The target is the quinol monooxygenase YgiN from Flavobacteriaceae: MEKVIIAQISVQASKTEAFLKLAKTMVAQSNAEAGCLQYRLLNEVDKETEFLFHEKYVNAEAIEIHNASEHFLDFVKNITPLLAKEPIIEVF

The starting binder is a nanobody, numbered sequentially along its chain: QVQLQESGGGLVQAGGSLRLSCAASGRTSKLYVMGWFRQAPGKEREFVTAIWGSGGYTNYADSVKGRFTISRDNAKNTAYLQMNSLKPEDTAVYYCAGLLIYEKSSIRLRMYWGQGTQVTVSS

The site on the target combines a helical stretch, from Glu61 to Lys77, with a loop and strand running from Glu86 to Glu90. The nanobody's CDR2 lies against target Glu64, Ile65 and Ala68, while its framework residues Phe37, Phe47 and Trp113 together cover Glu70, Leu73 and Lys77. CDR3 reaches from the helical surface across to the strand. Every structure here, and every gain, loss or tie in binding, is a computed estimate rather than a measurement.

The first round puts tryptophan in place of the binder's Val33, in CDR1, and the variant is predicted to bind much more weakly. The valine fits against target Asn67, Ala68 and Leu73, whereas the tryptophan variant yields no reliable model of the complex. An indole is probably too large for that space.

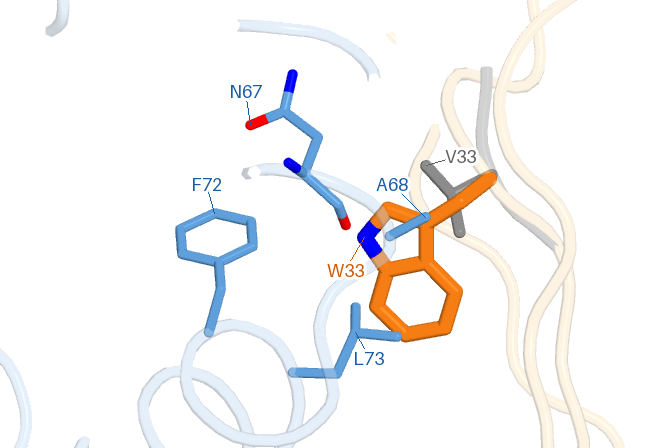
Tryptophan in place of Val33, overlaid on the earlier pose near Asn67, Ala68, Phe72 and Leu73, with the old side chain gray, the new one orange and target residues blue. Here and below, any dashes link polar atoms that lie close in one sampled model; the text goes by what most predictions agree on, which may be fewer bonds.

Round two places phenylalanine at Ile101 and arginine at Ile107, both in CDR3. The pair is predicted to bind more tightly and becomes the baseline. Ile101 only grazed target Asn67, but the phenyl ring packs against Ile89. Arg107 gives up contact with target Val91 while keeping the packing and main-chain hydrogen bond to Ile89, and binder Leu109 gains a main-chain bond to Pro87. Better pairing along the target's strand may be the benefit, though neither replacement can be credited alone.

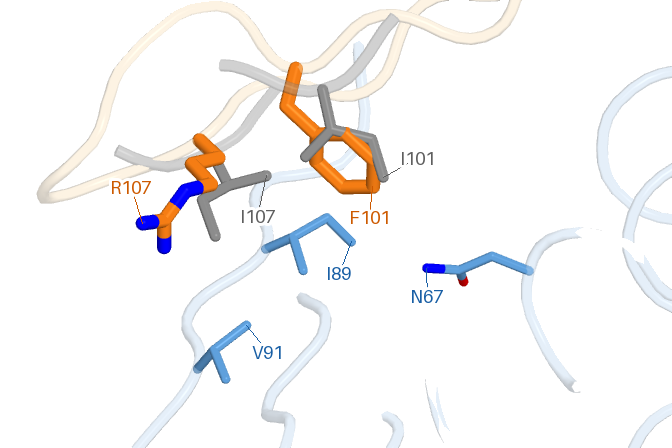
Arginine at 107 and phenylalanine at 101, with target Asn67, Ile89 and Val91.

Next come phenylalanine in place of Ser29, isoleucine in place of Val33 and proline in place of Ser105, and predicted binding is weaker. Positions 29 and 105 make no lasting contact before or after. Ile33 keeps target Asn67 but trades Leu73 for Ala68, while binder Trp52 loses its hydrogen bond to Glu64 and its contact with Asn67, and Phe101 leaves Ile89. Even modest extra bulk at 33 may displace its neighbours, although the other replacements could also be reshaping the loops.

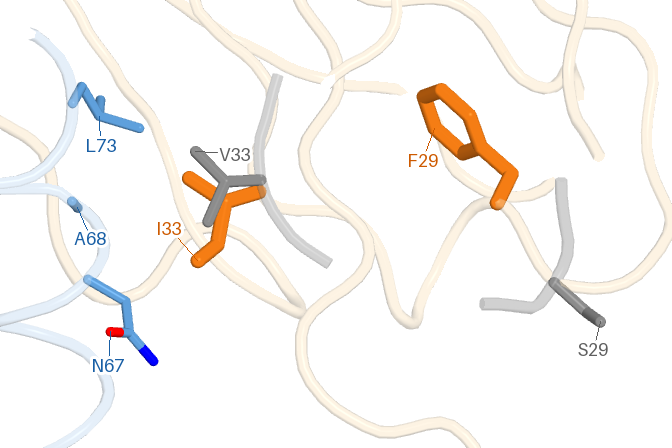
Isoleucine at 33 and phenylalanine at 29, with target Asn67, Ala68 and Leu73.

With tryptophan in place of Leu99 and phenylalanine in place of Leu109, the nanobody is predicted to bind far more weakly. These CDR3 leucines rest on target Phe72 and Ile89 respectively, and with both enlarged no dependable pose emerges. Crowding is plausible, but this round cannot say at which position.

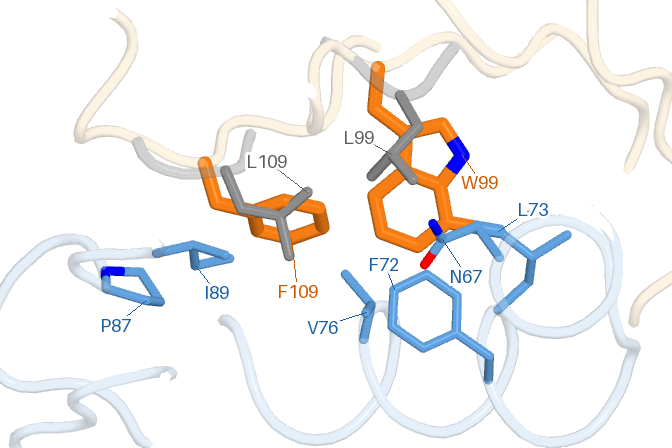
Phenylalanine at 109 and tryptophan at 99, with target Asn67, Phe72, Leu73, Val76, Pro87 and Ile89.

Round five tries phenylalanine in place of Asn59 in CDR2 and tryptophan in place of Tyr102 in CDR3. Much weaker binding is predicted, and the complex cannot be modelled with confidence. Asn59 hydrogen-bonds to the backbone of target Ala68, which a phenyl ring cannot do. Tyr102 has no steady contact, so suspicion falls on 59, without proof.

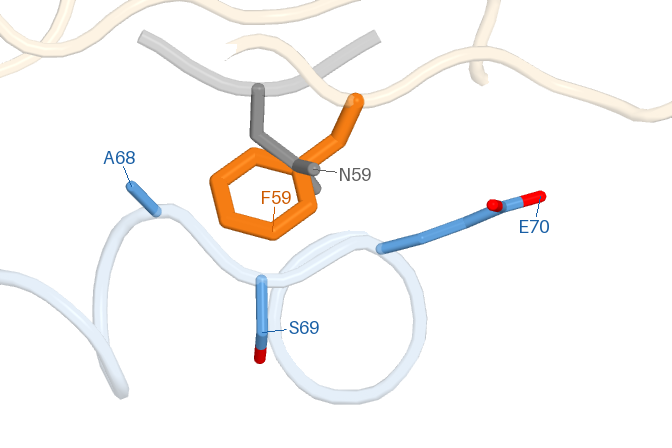
Phenylalanine in place of Asn59, with target Ala68, Ser69 and Glu70.

Leucine in place of Met111, in CDR3, is predicted to bind more weakly. Methionine lies across target Leu73, Val76 and Lys77, and the shorter, branched leucine retains Val76 and Lys77 but misses Leu73. That lost reach may be what costs it on this baseline.

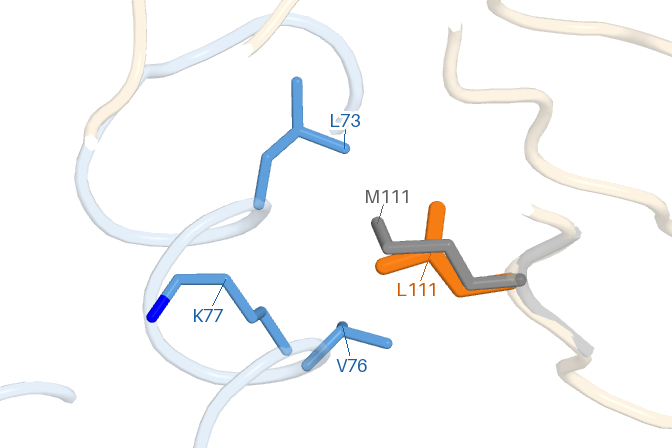
Leucine in place of Met111, with target Leu73, Val76 and Lys77.

Round seven combines tryptophan in place of Val33, histidine in place of Tyr57 and a return to isoleucine at Arg107. The variant is predicted to bind far more weakly. With no trustworthy pose, there is no telling what becomes of Tyr57's packing on target Ile65 and Ala68, or of the bond from 107 to Ile89. Trp33 was similarly damaging alone and may be explanation enough.

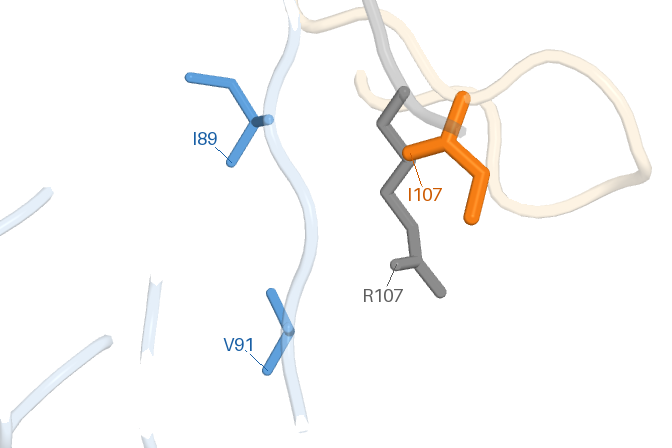
Isoleucine in place of Arg107, overlaid on the earlier pose beside target Ile89 and Val91.

Serine in place of Trp52, in CDR2, is predicted to bind much more tightly, and this variant becomes the baseline. The tryptophan hydrogen-bonded to target Glu64 and packed against it and Asn67. Serine gives up Asn67 but keeps both interactions with Glu64, and the binder's Ser54 now bonds to that glutamate through its backbone and side chain. Removing the indole seems to let the loop settle around the carboxylate.

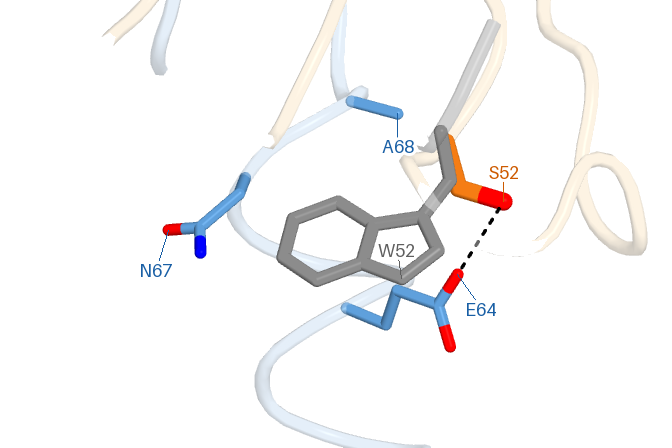
Serine in place of Trp52, with target Glu64, Asn67 and Ala68.

On that baseline, glycine in place of Ser54 is predicted to bind about as tightly. Position 54 loses its hydrogen bonds to target Glu64, and Ser52 no longer packs there. So the previous gain probably owes more to shedding the tryptophan than to the bonds Ser54 acquired. Serine stays.

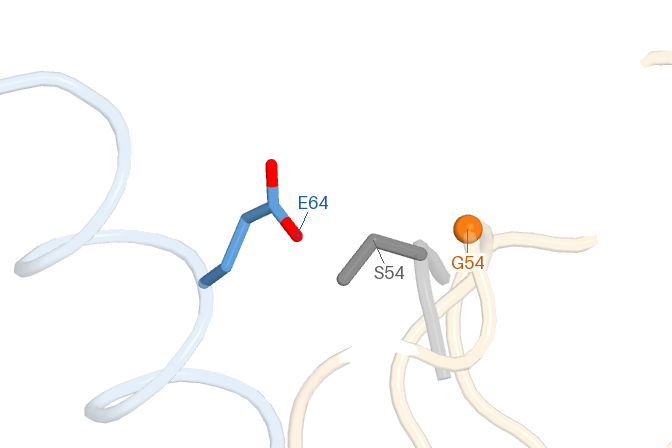
Glycine in place of Ser54, with target Glu64.

Round ten puts asparagine in place of Tyr57, with no real change in predicted binding. Both side chains touch target Ile65, so this CDR2 contact apparently does not need an aromatic ring. The baseline keeps its tyrosine.

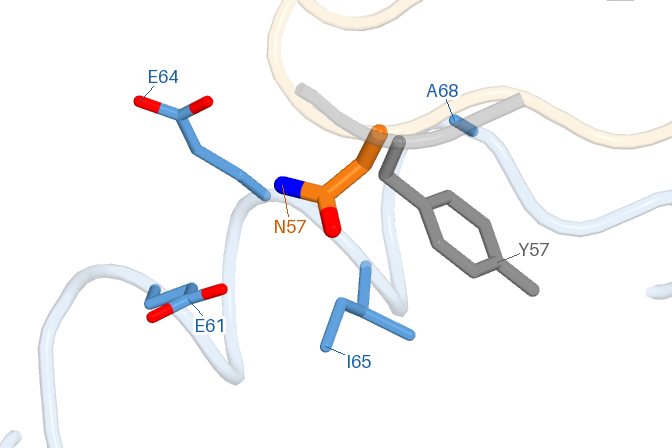
Asparagine in place of Tyr57, with target Glu61, Glu64, Ile65 and Ala68.

Phenylalanine in place of Leu109, together with lysine in place of Arg110, also leaves predicted binding level, and neither is adopted. The ring spreads over target Phe72, Val76, Pro87 and Ile89, but the main-chain bond to Pro87 goes. Lysine still touches Glu86, without arginine's salt bridge. Gains and losses may cancel. Since Phe109 can be accommodated, Trp99 looks the likelier culprit in round four.

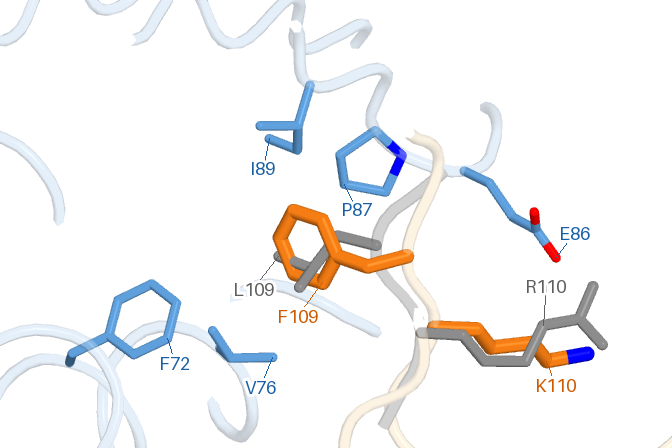
Phenylalanine at 109 and lysine at 110, with target Phe72, Val76, Glu86, Pro87 and Ile89.

Round twelve pairs tryptophan in place of Leu99 with tyrosine in place of Arg107, and the design is predicted to bind much more weakly. Position 99 moves from target Phe72 to Leu73, which binder Val33 stops touching. Tyr107 preserves the main-chain bond to Ile89 and packs there instead of on Glu90. The likelier trouble is again the indole, apparently intruding on the valine's space.

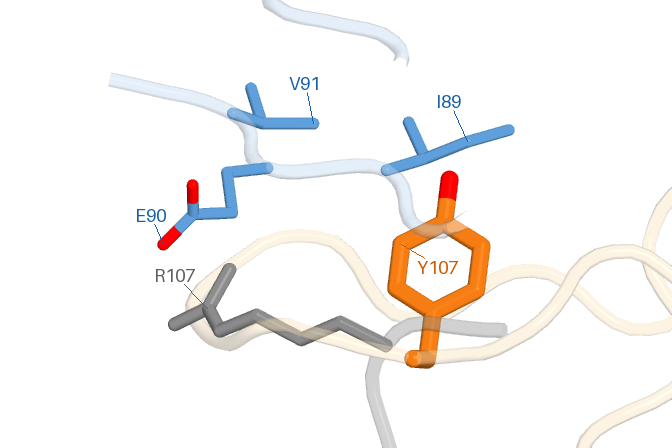
Tyrosine in place of Arg107, with target Ile89, Glu90 and Val91.

With isoleucine in place of Ser54 and alanine in place of Leu109, predicted binding is essentially unchanged. Ile54 has no hydroxyl for target Glu64, but its backbone still bonds there, joined by that of binder Gly55. Ala109 still touches Ile89, though the bond to Pro87 is lost. Both positions appear forgiving, and the baseline stands.

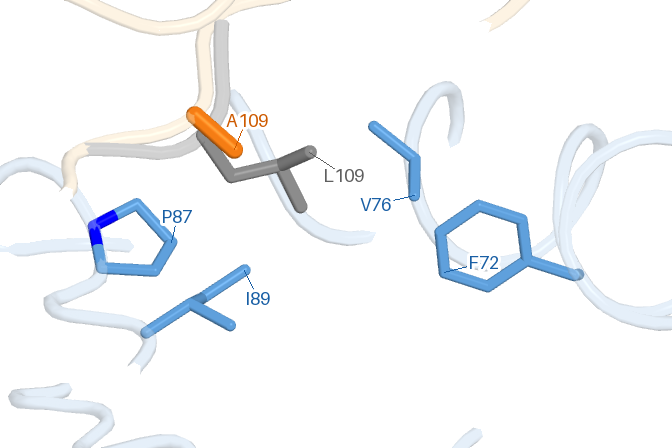
Alanine in place of Leu109, with target Phe72, Val76, Pro87 and Ile89.

Asparagine in place of Ser54 is predicted to bind about as well as the baseline and is not kept. It scarcely reaches target Glu64, and binder Ser52 loses its hydrogen bond there too. The individual bonds to this glutamate seem to be worth little.

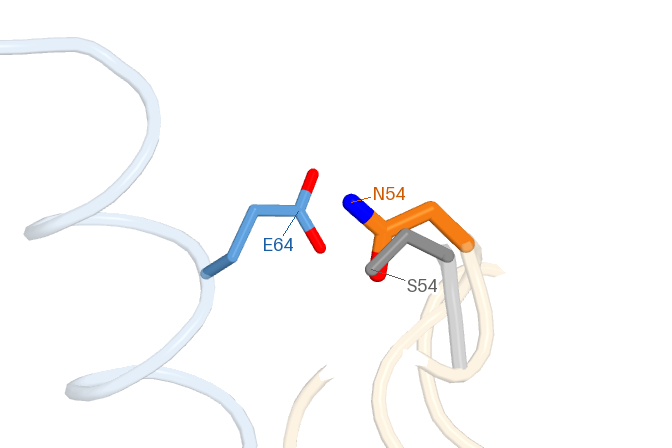
Asparagine in place of Ser54, with target Glu64.

Round fifteen brings arginine in place of Leu99, phenylalanine in place of Tyr102 and tyrosine in place of Leu109. The combination is predicted to bind far more weakly, although contacts multiply. Arg99 lies on target Phe72 and Leu73, Phe102 reaches Ile63 and Val91, and Tyr109 pushes in among Ile9, Phe72, Phe75, Val76 and Ile79. Meanwhile the main-chain bonds from 107 to Ile89 and from 109 to Pro87 disappear. A charge on hydrophobic surface and disrupted strand pairing could each outweigh the added packing.

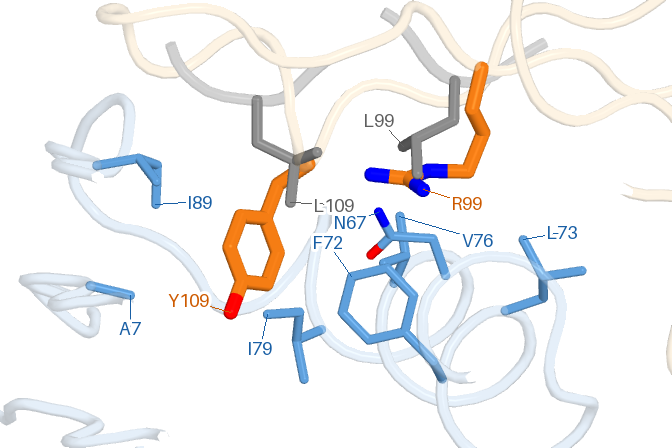
Tyrosine at 109 and arginine at 99, with target Ala7, Asn67, Phe72, Leu73, Val76, Ile79 and Ile89.

The next round puts glutamate in place of Leu31 in CDR1, with glycine in place of Glu103 and proline in place of Ser106 in CDR3. This design is predicted to bind more tightly and takes over as the baseline. Positions 31 and 103 stay clear of the target, but Pro106 packs on Ile88 and Glu90, where serine had no steady contact. Binder Leu99 also gains Val76, and Phe101 gains Asn67 and Phe72. Proline's restricted backbone and glycine's freedom may together seat CDR3 better, though their shares cannot be separated.

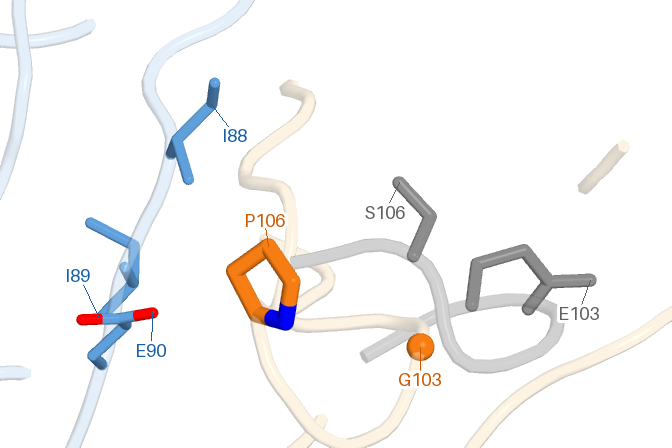
Proline at 106 and glycine at 103, with the old binder overlaid on the new pose beside target Ile88, Ile89 and Glu90.

Serines in place of both Arg107 and Arg110 make no appreciable difference to predicted binding, so the arginines remain. Ser107 stops packing on target Ile89 but keeps the main-chain bond, and Ser110 exchanges the Glu86 salt bridge for a hydrogen bond. CDR2 also loses some contact with Glu64. Neither positive charge appears essential.

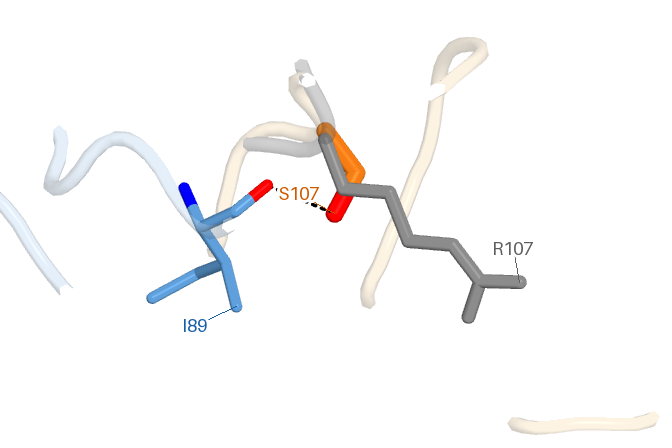
Serine in place of Arg107, with target Ile89.

Round eighteen revisits leucine in place of Met111, and this time predicted binding is about the same. Contact with target Leu73 is lost as before, and binder Arg110 stops packing on Glu86. The contacts do not explain why the penalty has gone. Methionine is retained.

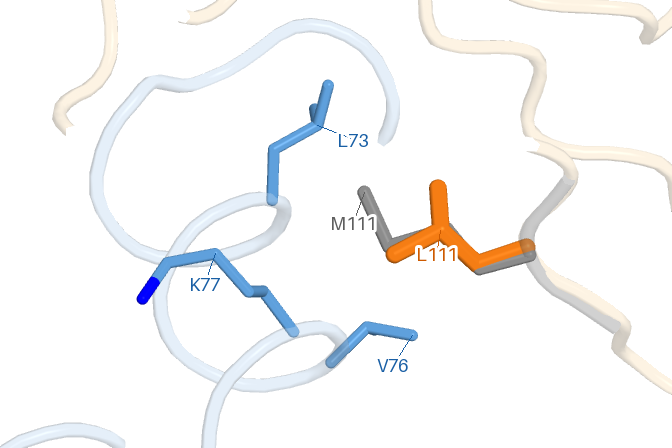
Leucine in place of Met111, beside target Leu73, Val76 and Lys77.

Leucines in place of both Arg107 and Met111 are likewise predicted to bind about as tightly, and are not carried forward. Leu111 again misses target Leu73, while Leu107 reproduces arginine's packing and main-chain bond at Ile89. Position 107 seems to work mainly through its backbone.

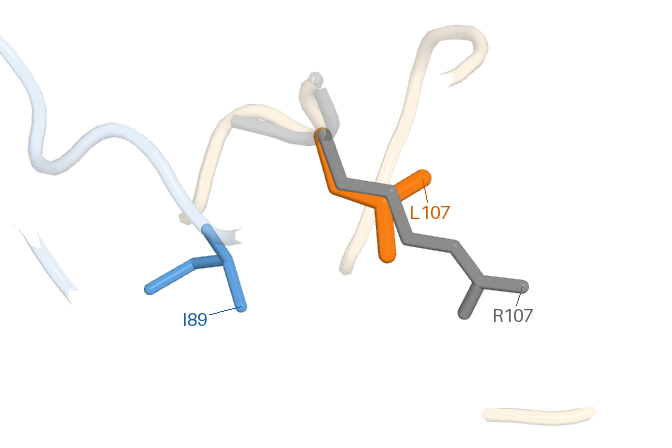
Leucine in place of Arg107, with target Ile89.

The best design is therefore the one from round sixteen, carrying Glu31, Ser52, Phe101, Gly103, Pro106 and Arg107. Its interface is modelled with confidence, and it is predicted to bind much more tightly than the starting nanobody: QVQLQESGGGLVQAGGSLRLSCAASGRTSKEYVMGWFRQAPGKEREFVTAISGSGGYTNYADSVKGRFTISRDNAKNTAYLQMNSLKPEDTAVYYCAGLLFYGKSPRRLRMYWGQGTQVTVSS

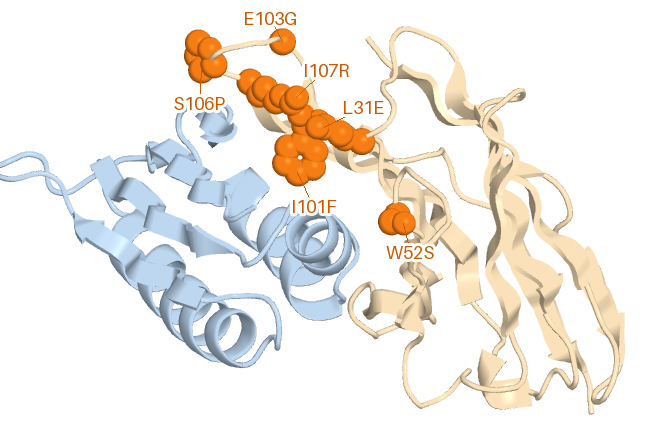
The whole final complex, with the target pale blue, the binder pale orange and the side chains that differ from the start as orange spheres.

Against the target's helical surface, the predictions favor compact hydrophobic side chains at the centre: binder Val33 by Asn67 and Ala68, and Leu99 on Phe72 and Val76. Phe101 and Met111 extend that patch, with methionine the safer choice over leucine, and the unvaried framework aromatics cover Leu73 and Lys77. Facing target Glu64 they favor a small residue at 52, where serine gives the clearest single gain, and Asn59 is worth keeping for its bond to the Ala68 backbone.

Along the target's strand, they favor a CDR3 that pairs its backbone at 107 with Ile89, preceded by Pro106 against Ile88 and Glu90. Binder positions 54, 57, 107, 109 and 110 accept some variety, and neither the Glu86 salt bridge nor the individual bonds to Glu64 look indispensable. The things to avoid are tryptophan at 33 or 52, probably tryptophan or a charge at 99, and extra packing that comes at the expense of the backbone bond to Ile89.